A phenylalanine juts from a long helix of our target, bacterial restriction endonuclease subunit S, offering a flat, oily ring among leucines and charged side chains. What should a binder put against such a surface?

The target sequence: MSHINDLLNRLCPEGVERRPIGDWADLVRGHSMPKTDFTTTGVGAIHYGQIYTYYGTWTTQTISHVAAETAARLAKVNPGDLIITNTSENLNDVGKAVAWLGPQQIVTGGHASVLKHSQDPKFLAYWFQTPDFALQKRSLATGTKVIDVSAANLTKISVPLPPLDVQRAIADILDTFAKLEAELEAELRSRRAQYRHYRDELFTFREREREREREMGDHG

Our starting design, an 87-residue minibinder: MDEEERDRFERIEELFERIIELFLELVREKRRERREERRERDRDRERRAERRARRGKRQVKLDKLLVKAVKELRRELTKNIFGWAFR

Predicted complex (target, then binder):
Amino acid sequence: MSHINDLLNRLCPEGVERRPIGDWADLVRGHSMPKTDFTTTGVGAIHYGQIYTYYGTWTTQTISHVAAETAARLAKVNPGDLIITNTSENLNDVGKAVAWLGPQQIVTGGHASVLKHSQDPKFLAYWFQTPDFALQKRSLATGTKVIDVSAANLTKISVPLPPLDVQRAIADILDTFAKLEAELEAELRSRRAQYRHYRDELFTFREREREREREMGDHG
Amino acid sequence: MDEEERDRFERIEELFERIIELFLELVREKRRERREERRERDRDRERRAERRARRGKRQVKLDKLLVKAVKELRRELTKNIFGWAFR
């Protein structure tokens, strides 16, 4: 088969236009949502810290919720929107994105911006993981101990925007491997549990054998 | 095709082959496990427990290597797709 380069040349024979985010999307900075606002049920909520610690490239469910009255004052996230972090302790992490693909409107808090757009959401979320984005954000980030990339500065980042069907094809390829990785990680967790079970079984057996040997040696 | 592009495709191919090799080793380990369990009605309980623990440890190691290889492959594919198409 021809190389990936040859395939993409056939899909985009006239090249790919790069456009600043501000030309094709809106960025809405969130308002403060401390973790003490979380409830067990309610409107789904994504806290910026959870983007670093829990969520992958996209999600259809949230692990946190807020009361409806709290949600009314927070930034709204519609199906297809991305949530992009504005703040981190290090430059490599800042600007991490997750696409919301669930059917309900959810909310997000401060230190994150909502990207409202009409592109393919998975394509965009994967693009934010590239060295191209990482290089561009270096010149736009501020701060030393707390790194910030403002919503205004994010609008200056140039994104290659092929036709939507090409965006979907690229996202499908990358998503297939991301799903494989997730399945293998689940298998690893299962295997670790099995190993711990066998290890604990061996330890218990050896404790009983040592006790038996001490008793036999005492009565000899 | 330039030499940098050829090097990137060769790295991707090598990672894919390694992933296949690791997967096949896990399948062989599972088949070996089933054969050994069918033949052991247990003559030596400690020896059986030791084999299960040792095999489990090795299987965890193989799973870790496989996850690492797939993560690296996904990173290289992402870089090549976006880096090539949108330079």

That phenylalanine is target F177. The binder's second helix runs past it, reaching from target F205 to a patch around target F123, Y126 and W127. Every structure and outcome here is a computer prediction, and nothing has been measured. At each step we change binder residues and compare the result with the working design, the best so far.

## Step 1: M1S and R74Q

What do M1S and R74Q do to target engagement?

Prediction: Probably weaker engagement, so we keep the starting design.

Binder M1 has no steady partner, while R74 lies against target F177 and A178 and forms a salt bridge with E181. The variant cannot be placed reliably, so its contacts are unknown. Position 74 is the likelier cause, although neither change is tested alone.

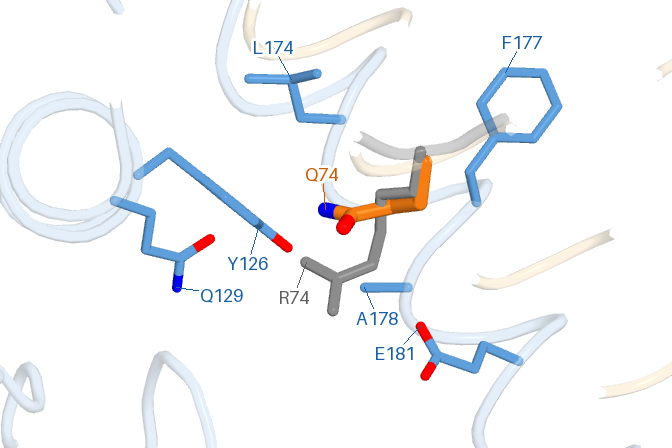
R74Q near target F177, A178 and E181, with the old side chain gray, the new one orange and target residues blue. In every panel, a dashed line is a polar contact in that particular model; the text follows the consensus of the predictions, so the two can differ.

## Step 2: M1W and R74Q

Is the variant with M1W and R74Q predicted to bind more strongly?

Prediction: No, it appears to bind more weakly, and we set it aside.

Again no dependable binding arrangement emerges. Small serine and bulky tryptophan at binder position 1 accompany the same outcome, which suggests that glutamine is a poor match for the surface at target F177 and A178.

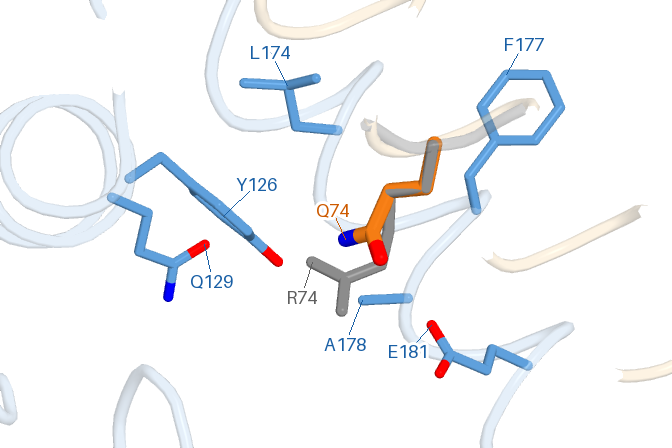
R74Q beside target L174, F177, A178 and E181.

## Step 3: E50V and L73H

Would E50V with L73H tighten or loosen the grip on the target?

Prediction: Loosen it, so neither is kept.

Binder E50 touches target L202 and pairs with R206, and binder L73 rests on target F177. Valine cannot make a salt bridge, and histidine brings polarity to an oily contact. Either could matter, but the variant's placement is too uncertain to tell.

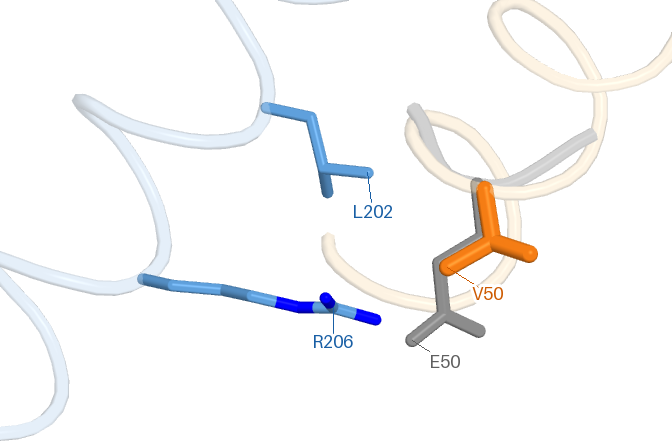
E50V with target L202 and R206.

## Step 4: E37K and A53P

With E37K and A53P, does the binder hold on as well as before?

Prediction: No, it holds on less well, and we drop both.

Binder E37 makes no lasting target contact, whereas A53 sits against target Y198. Proline lacks the backbone hydrogen that helps hold a helix together. We have no trustworthy new contacts, but a disturbed binding helix is a reasonable inference.

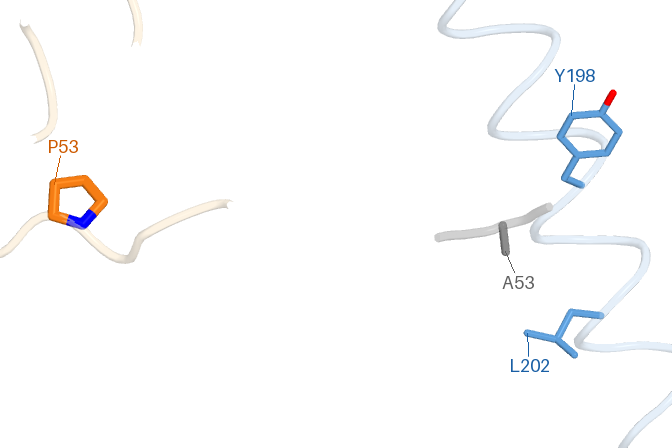
A53P overlaid on the earlier pose, near target Y198 and L202.

## Step 5: E50D and R52K

Is the variant with E50D and R52K worth synthesizing for tighter binding?

Prediction: No, it probably binds worse. The working design stands.

Binder E50 meets target L202 and R206, and binder R52 leans on target Y198. Both changes preserve charge, yet the variant has no clear seat on the target. Reach and shape may therefore matter at one or both positions.

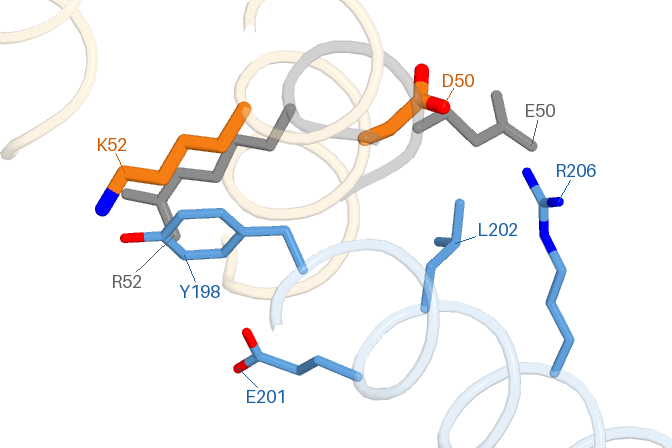
E50D and R52K among target Y198, E201, L202 and R206.

## Step 6: M1F and R52N

If the working design acquires M1F and R52N, which way does binding move?

Prediction: Downward, most likely, so we take neither.

Binder M1 has no stable contact to lose, but asparagine may be too short to replace R52 against target Y198. That would fit the previous step, though this complex is also too doubtful to inspect.

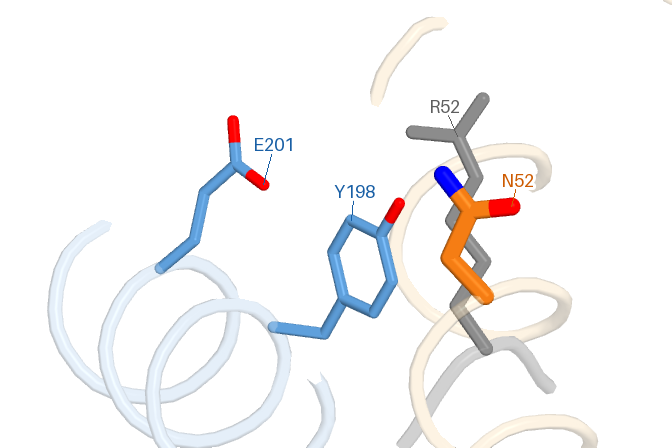
R52N near target Y198 and E201.

## Step 7: K57P and L77E

What follows for target engagement from K57P and L77E?

Prediction: Probably much weaker engagement. Both are discarded.

Binder K57 lies along target Y195, and binder L77 touches target F177. The variant yields no reliable complex, and there are two plausible reasons: proline interrupts the helix, and glutamate puts a charge against a hydrophobic ring.

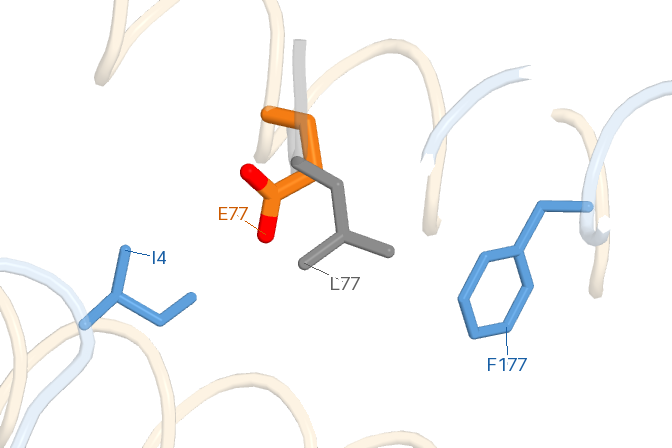
L77E overlaid on the earlier pose, near target I4 and F177.

## Step 8: A49R and A53V

Is the variant with A49R and A53V expected to bind more strongly?

Prediction: Yes, it appears to, and it becomes the working design.

Binder A49 touches only target L202, while R49 also reaches F205. Binder V53 keeps alanine's contact with target Y198 and adds L202. Nearby, binder R52 gains a salt bridge with target E201. The larger side chains seem to fill space that the alanines leave open, though we cannot divide the credit.

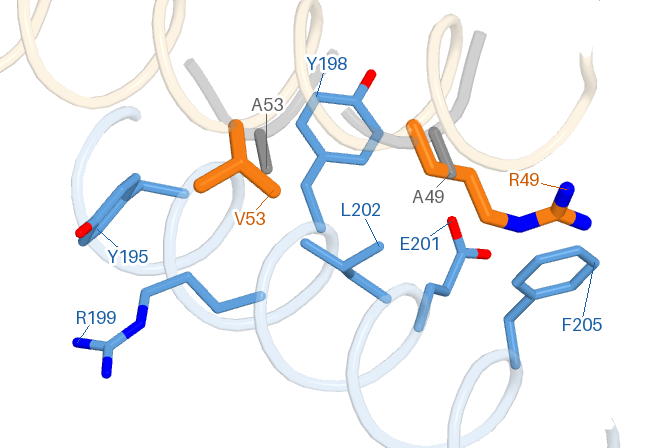
A49R and A53V with target Y198, E201, L202 and F205.

## Step 9: E50Y and F82R

Would E50Y with F82R tighten or loosen the grip?

Prediction: Loosen it greatly, so neither goes forward.

Binder F82 nestles among target F123, Y126, W127, T130 and L174, a largely hydrophobic pocket where arginine's charge should be costly. Tyrosine at binder position 50 also gives up the charge that pairs with target R206. Both explanations are inferences, since the variant cannot be docked with confidence.

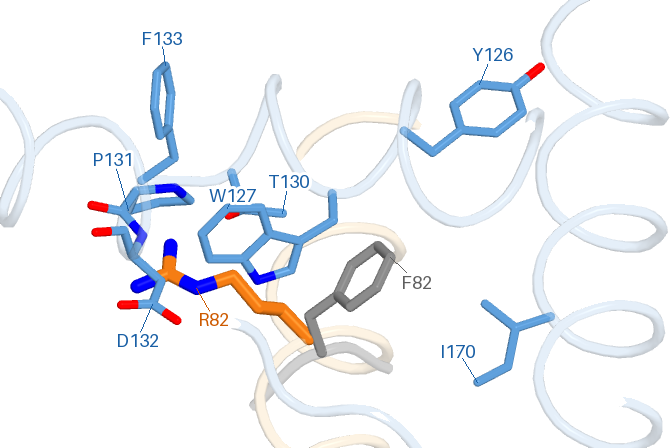
F82R overlaid on the earlier pose, near target Y126, W127 and T130.

## Step 10: V67Y and R74L

With V67Y and R74L, does the binder hold on as well as before?

Prediction: Yes, and even better. Both join the working design.

Binder Y67 retains valine's contacts with target L184, E185 and L188 and adds E181. Binder L74 keeps target A178 and gains L174, giving up F177 and the salt bridge to E181. Elsewhere, binder T78 meets target L174 and binder D63 settles against target R191. Binder K71 loses its salt bridge to target E185, and binder E5 its hydrogen bond to target N5.

Added packing apparently outweighs the lost polar bonds. Position 74 can evidently do without a charge, so glutamine's trouble may be too little nonpolar surface.

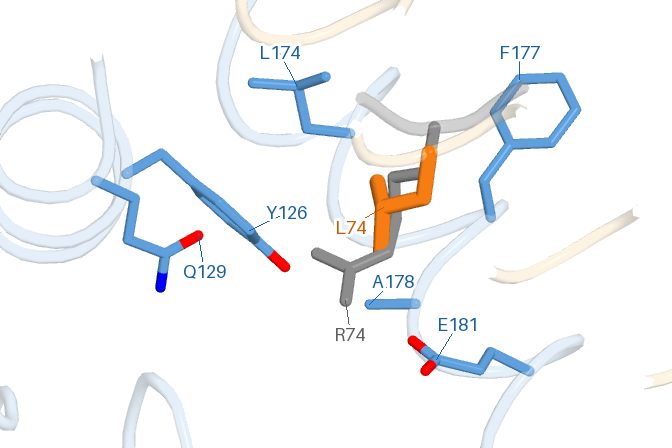
R74L among target L174, F177, A178 and E181.

## Step 11: Q59E and F82I

If we want tighter binding, is the variant with Q59E and F82I worth making?

Prediction: No, it probably binds far worse, and we leave it behind.

Binder Q59 touches target R191, and binder F82 occupies the target's aromatic pocket. No credible arrangement shows what replaces these contacts. Isoleucine is oily but smaller and branched, so the pocket may need a ring, although Q59E could contribute.

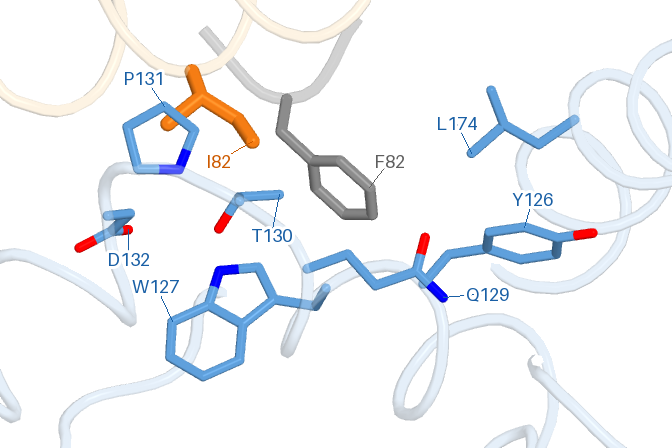
F82I overlaid on the earlier pose, near target Y126, W127 and L174.

## Step 12: R47G and D63T

Suppose the working design acquires R47G and D63T: where does binding go?

Prediction: Upward, most likely, and we carry both forward.

Binder position 47 has no steady contact before or after. Binder D63 touches target L188 and pairs with R191, but sits near the negative E187. Neutral T63 rests against target E187 and L188, so relief of repulsion may repay the lost salt bridge, though R47G could play a part. Binder L74 and I81 gain target F177 and I173 respectively, while binder Q59 leaves target R191.

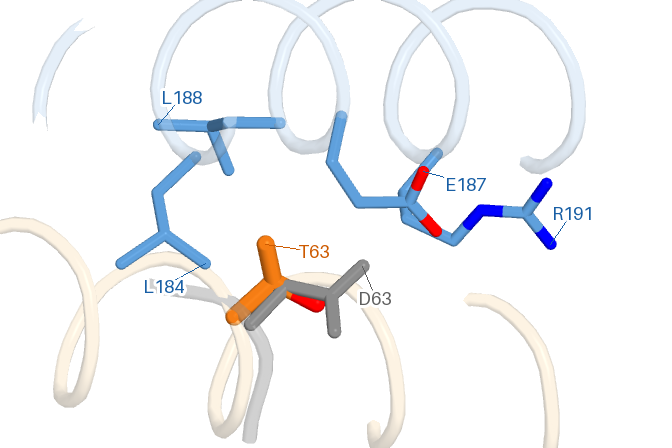
D63T with target L184, E187, L188 and R191.

## Step 13: K30R and L73N

How do K30R and L73N affect target engagement?

Prediction: Probably weaker engagement, so the working design stays.

Binder K30 has no regular partner, whereas R30 pairs with target E187 but approaches the positive R191. Binder N73 only grazes target F177, where leucine sits snugly. Binder I81, F82 and W84 also lose target I173, I170 and I4 respectively. Thinner hydrophobic packing plausibly outweighs the new salt bridge.

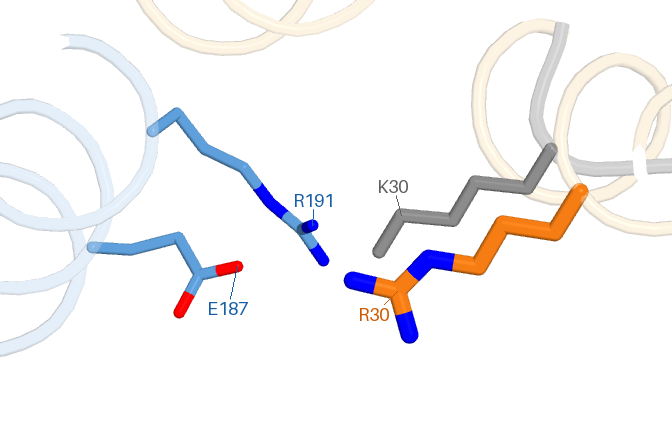
K30R near target E187 and R191.

## Step 14: K30R and G56A

Is the variant with K30R and G56A predicted to bind more strongly?

Prediction: No, it appears comparable, and we do not adopt it.

This time binder R30 finds no lasting partner. Binder A56 meets target Y195 and Y198, where glycine merely brushes Y195, and binder Q59 regains target R191. These contacts do not explain the flat result. Still, K30R seems tolerable here, which points toward L73N in the previous step.

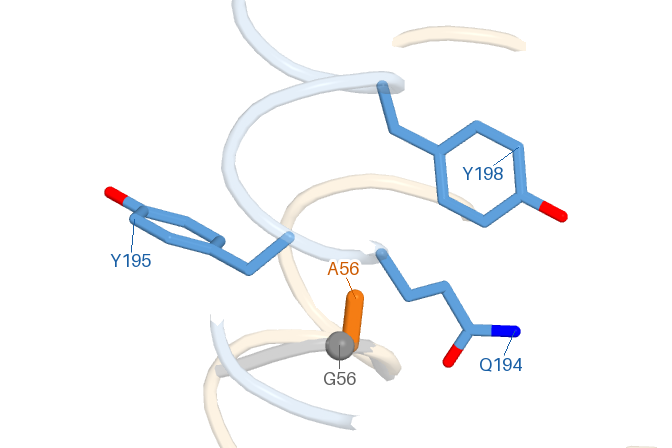
G56A with target Q194, Y195 and Y198.

## Step 15: L77F and W84H

Would L77F with W84H tighten or loosen the grip?

Prediction: Loosen it, so we keep neither.

Binder F77 trades leucine's contact with target F177 for I4, I173 and L174. Binder W84 spans target I4, N5 and L8, but H84 retains only N5. Binder I12 picks up target M1, while binder I81 loses target I173. The cost could lie in rearranged packing or in histidine's smaller, more polar ring.

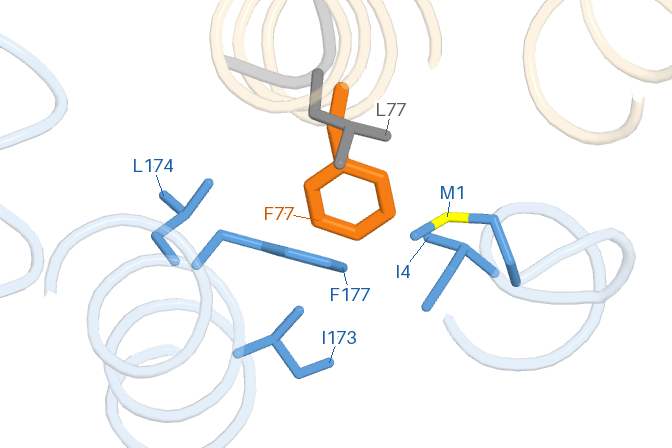
L77F among target I4, I173, L174 and F177.

## Step 16: K64R and V70P

With K64R and V70P, does the binder hold on as well as before?

Prediction: No, it holds on far less well. Both are dropped.

Binder K64 touches target L188 near the positive R192, and arginine keeps that like charge. Binder V70 fits among target L180, E181 and L184. The variant's position is unresolved, but a proline within the binding helix is the stronger suspect.

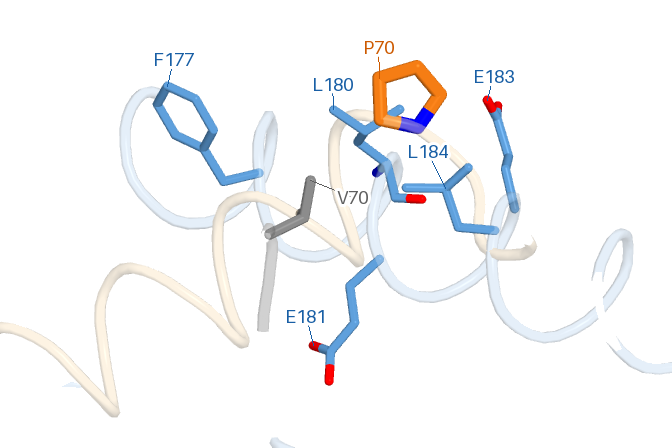
V70P overlaid on the earlier pose, near target L180, E181 and L184.

## Step 17: T78I and W84F

Is the variant with T78I and W84F worth synthesizing for a tighter hold?

Prediction: Probably not; binding looks unchanged, and the working design stands.

Binder I78 extends threonine's contact with target Y126 to Q129, T130 and L174. Binder F84 keeps target L8 but loses I4 and N5, and binder M1 gains target S2. Gains and losses may cancel, or both changes may matter little.

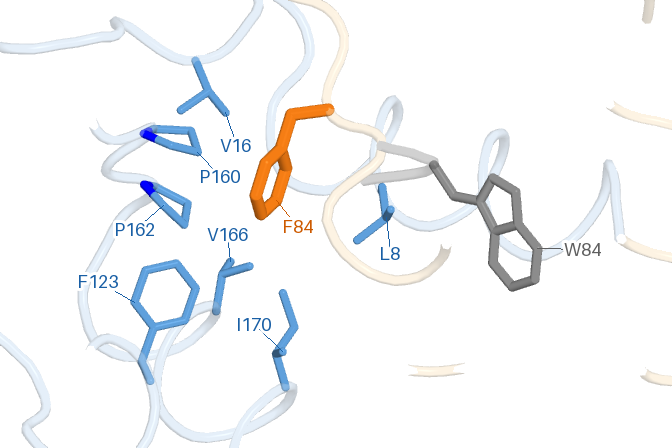
W84F, with the old binder overlaid on the new pose, near target L8, V16 and F123.

## What does this target want?

The best design is the one from step 12, carrying R47G, A49R, A53V, D63T, V67Y and R74L. It is predicted to bind far better than the start, with a confidently modelled interface.

Its sequence: MDEEERDRFERIEELFERIIELFLELVREKRRERREERRERDRDREGRRERRVRRGKRQVKLTKLLYKAVKELLRELTKNIFGWAFR

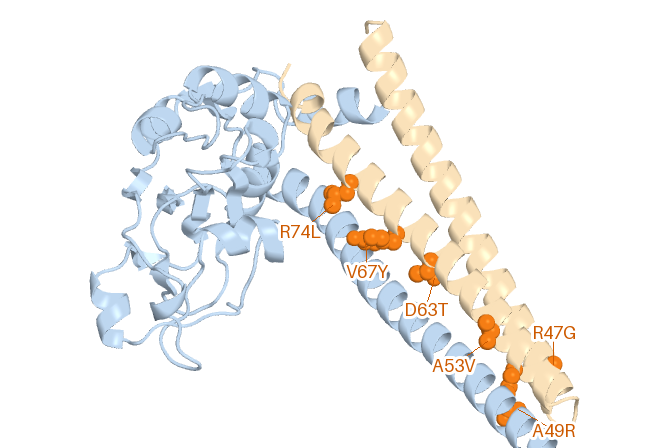
The whole final complex, with the target pale blue, the binder pale orange and side chains that differ from the start as orange spheres.

Because changes come in pairs, lessons about single positions remain inferences. The predictions favor a long, unbroken helix with a hydrophobic face. Binder leucines 73, 74 and 77 surround target F177, and aromatic F82 fills the pocket at target F123, Y126 and W127. Binder I81, F86 and a large ring at 84 extend that patch.

Midway along, they favor neutral T63 beside target E187, with binder Y67 and V70 against target E181 and L184. Toward target Y198, L202 and F205, they favor more bulk than alanine at binder 49 and 53 taken together, while the long, charged E50 and R52 reach target R206 and E201.

The designs predicted to bind best avoid proline in this helix, polar replacements facing target F177, shorter side chains at 50 and 52, and loss of the ring at 82.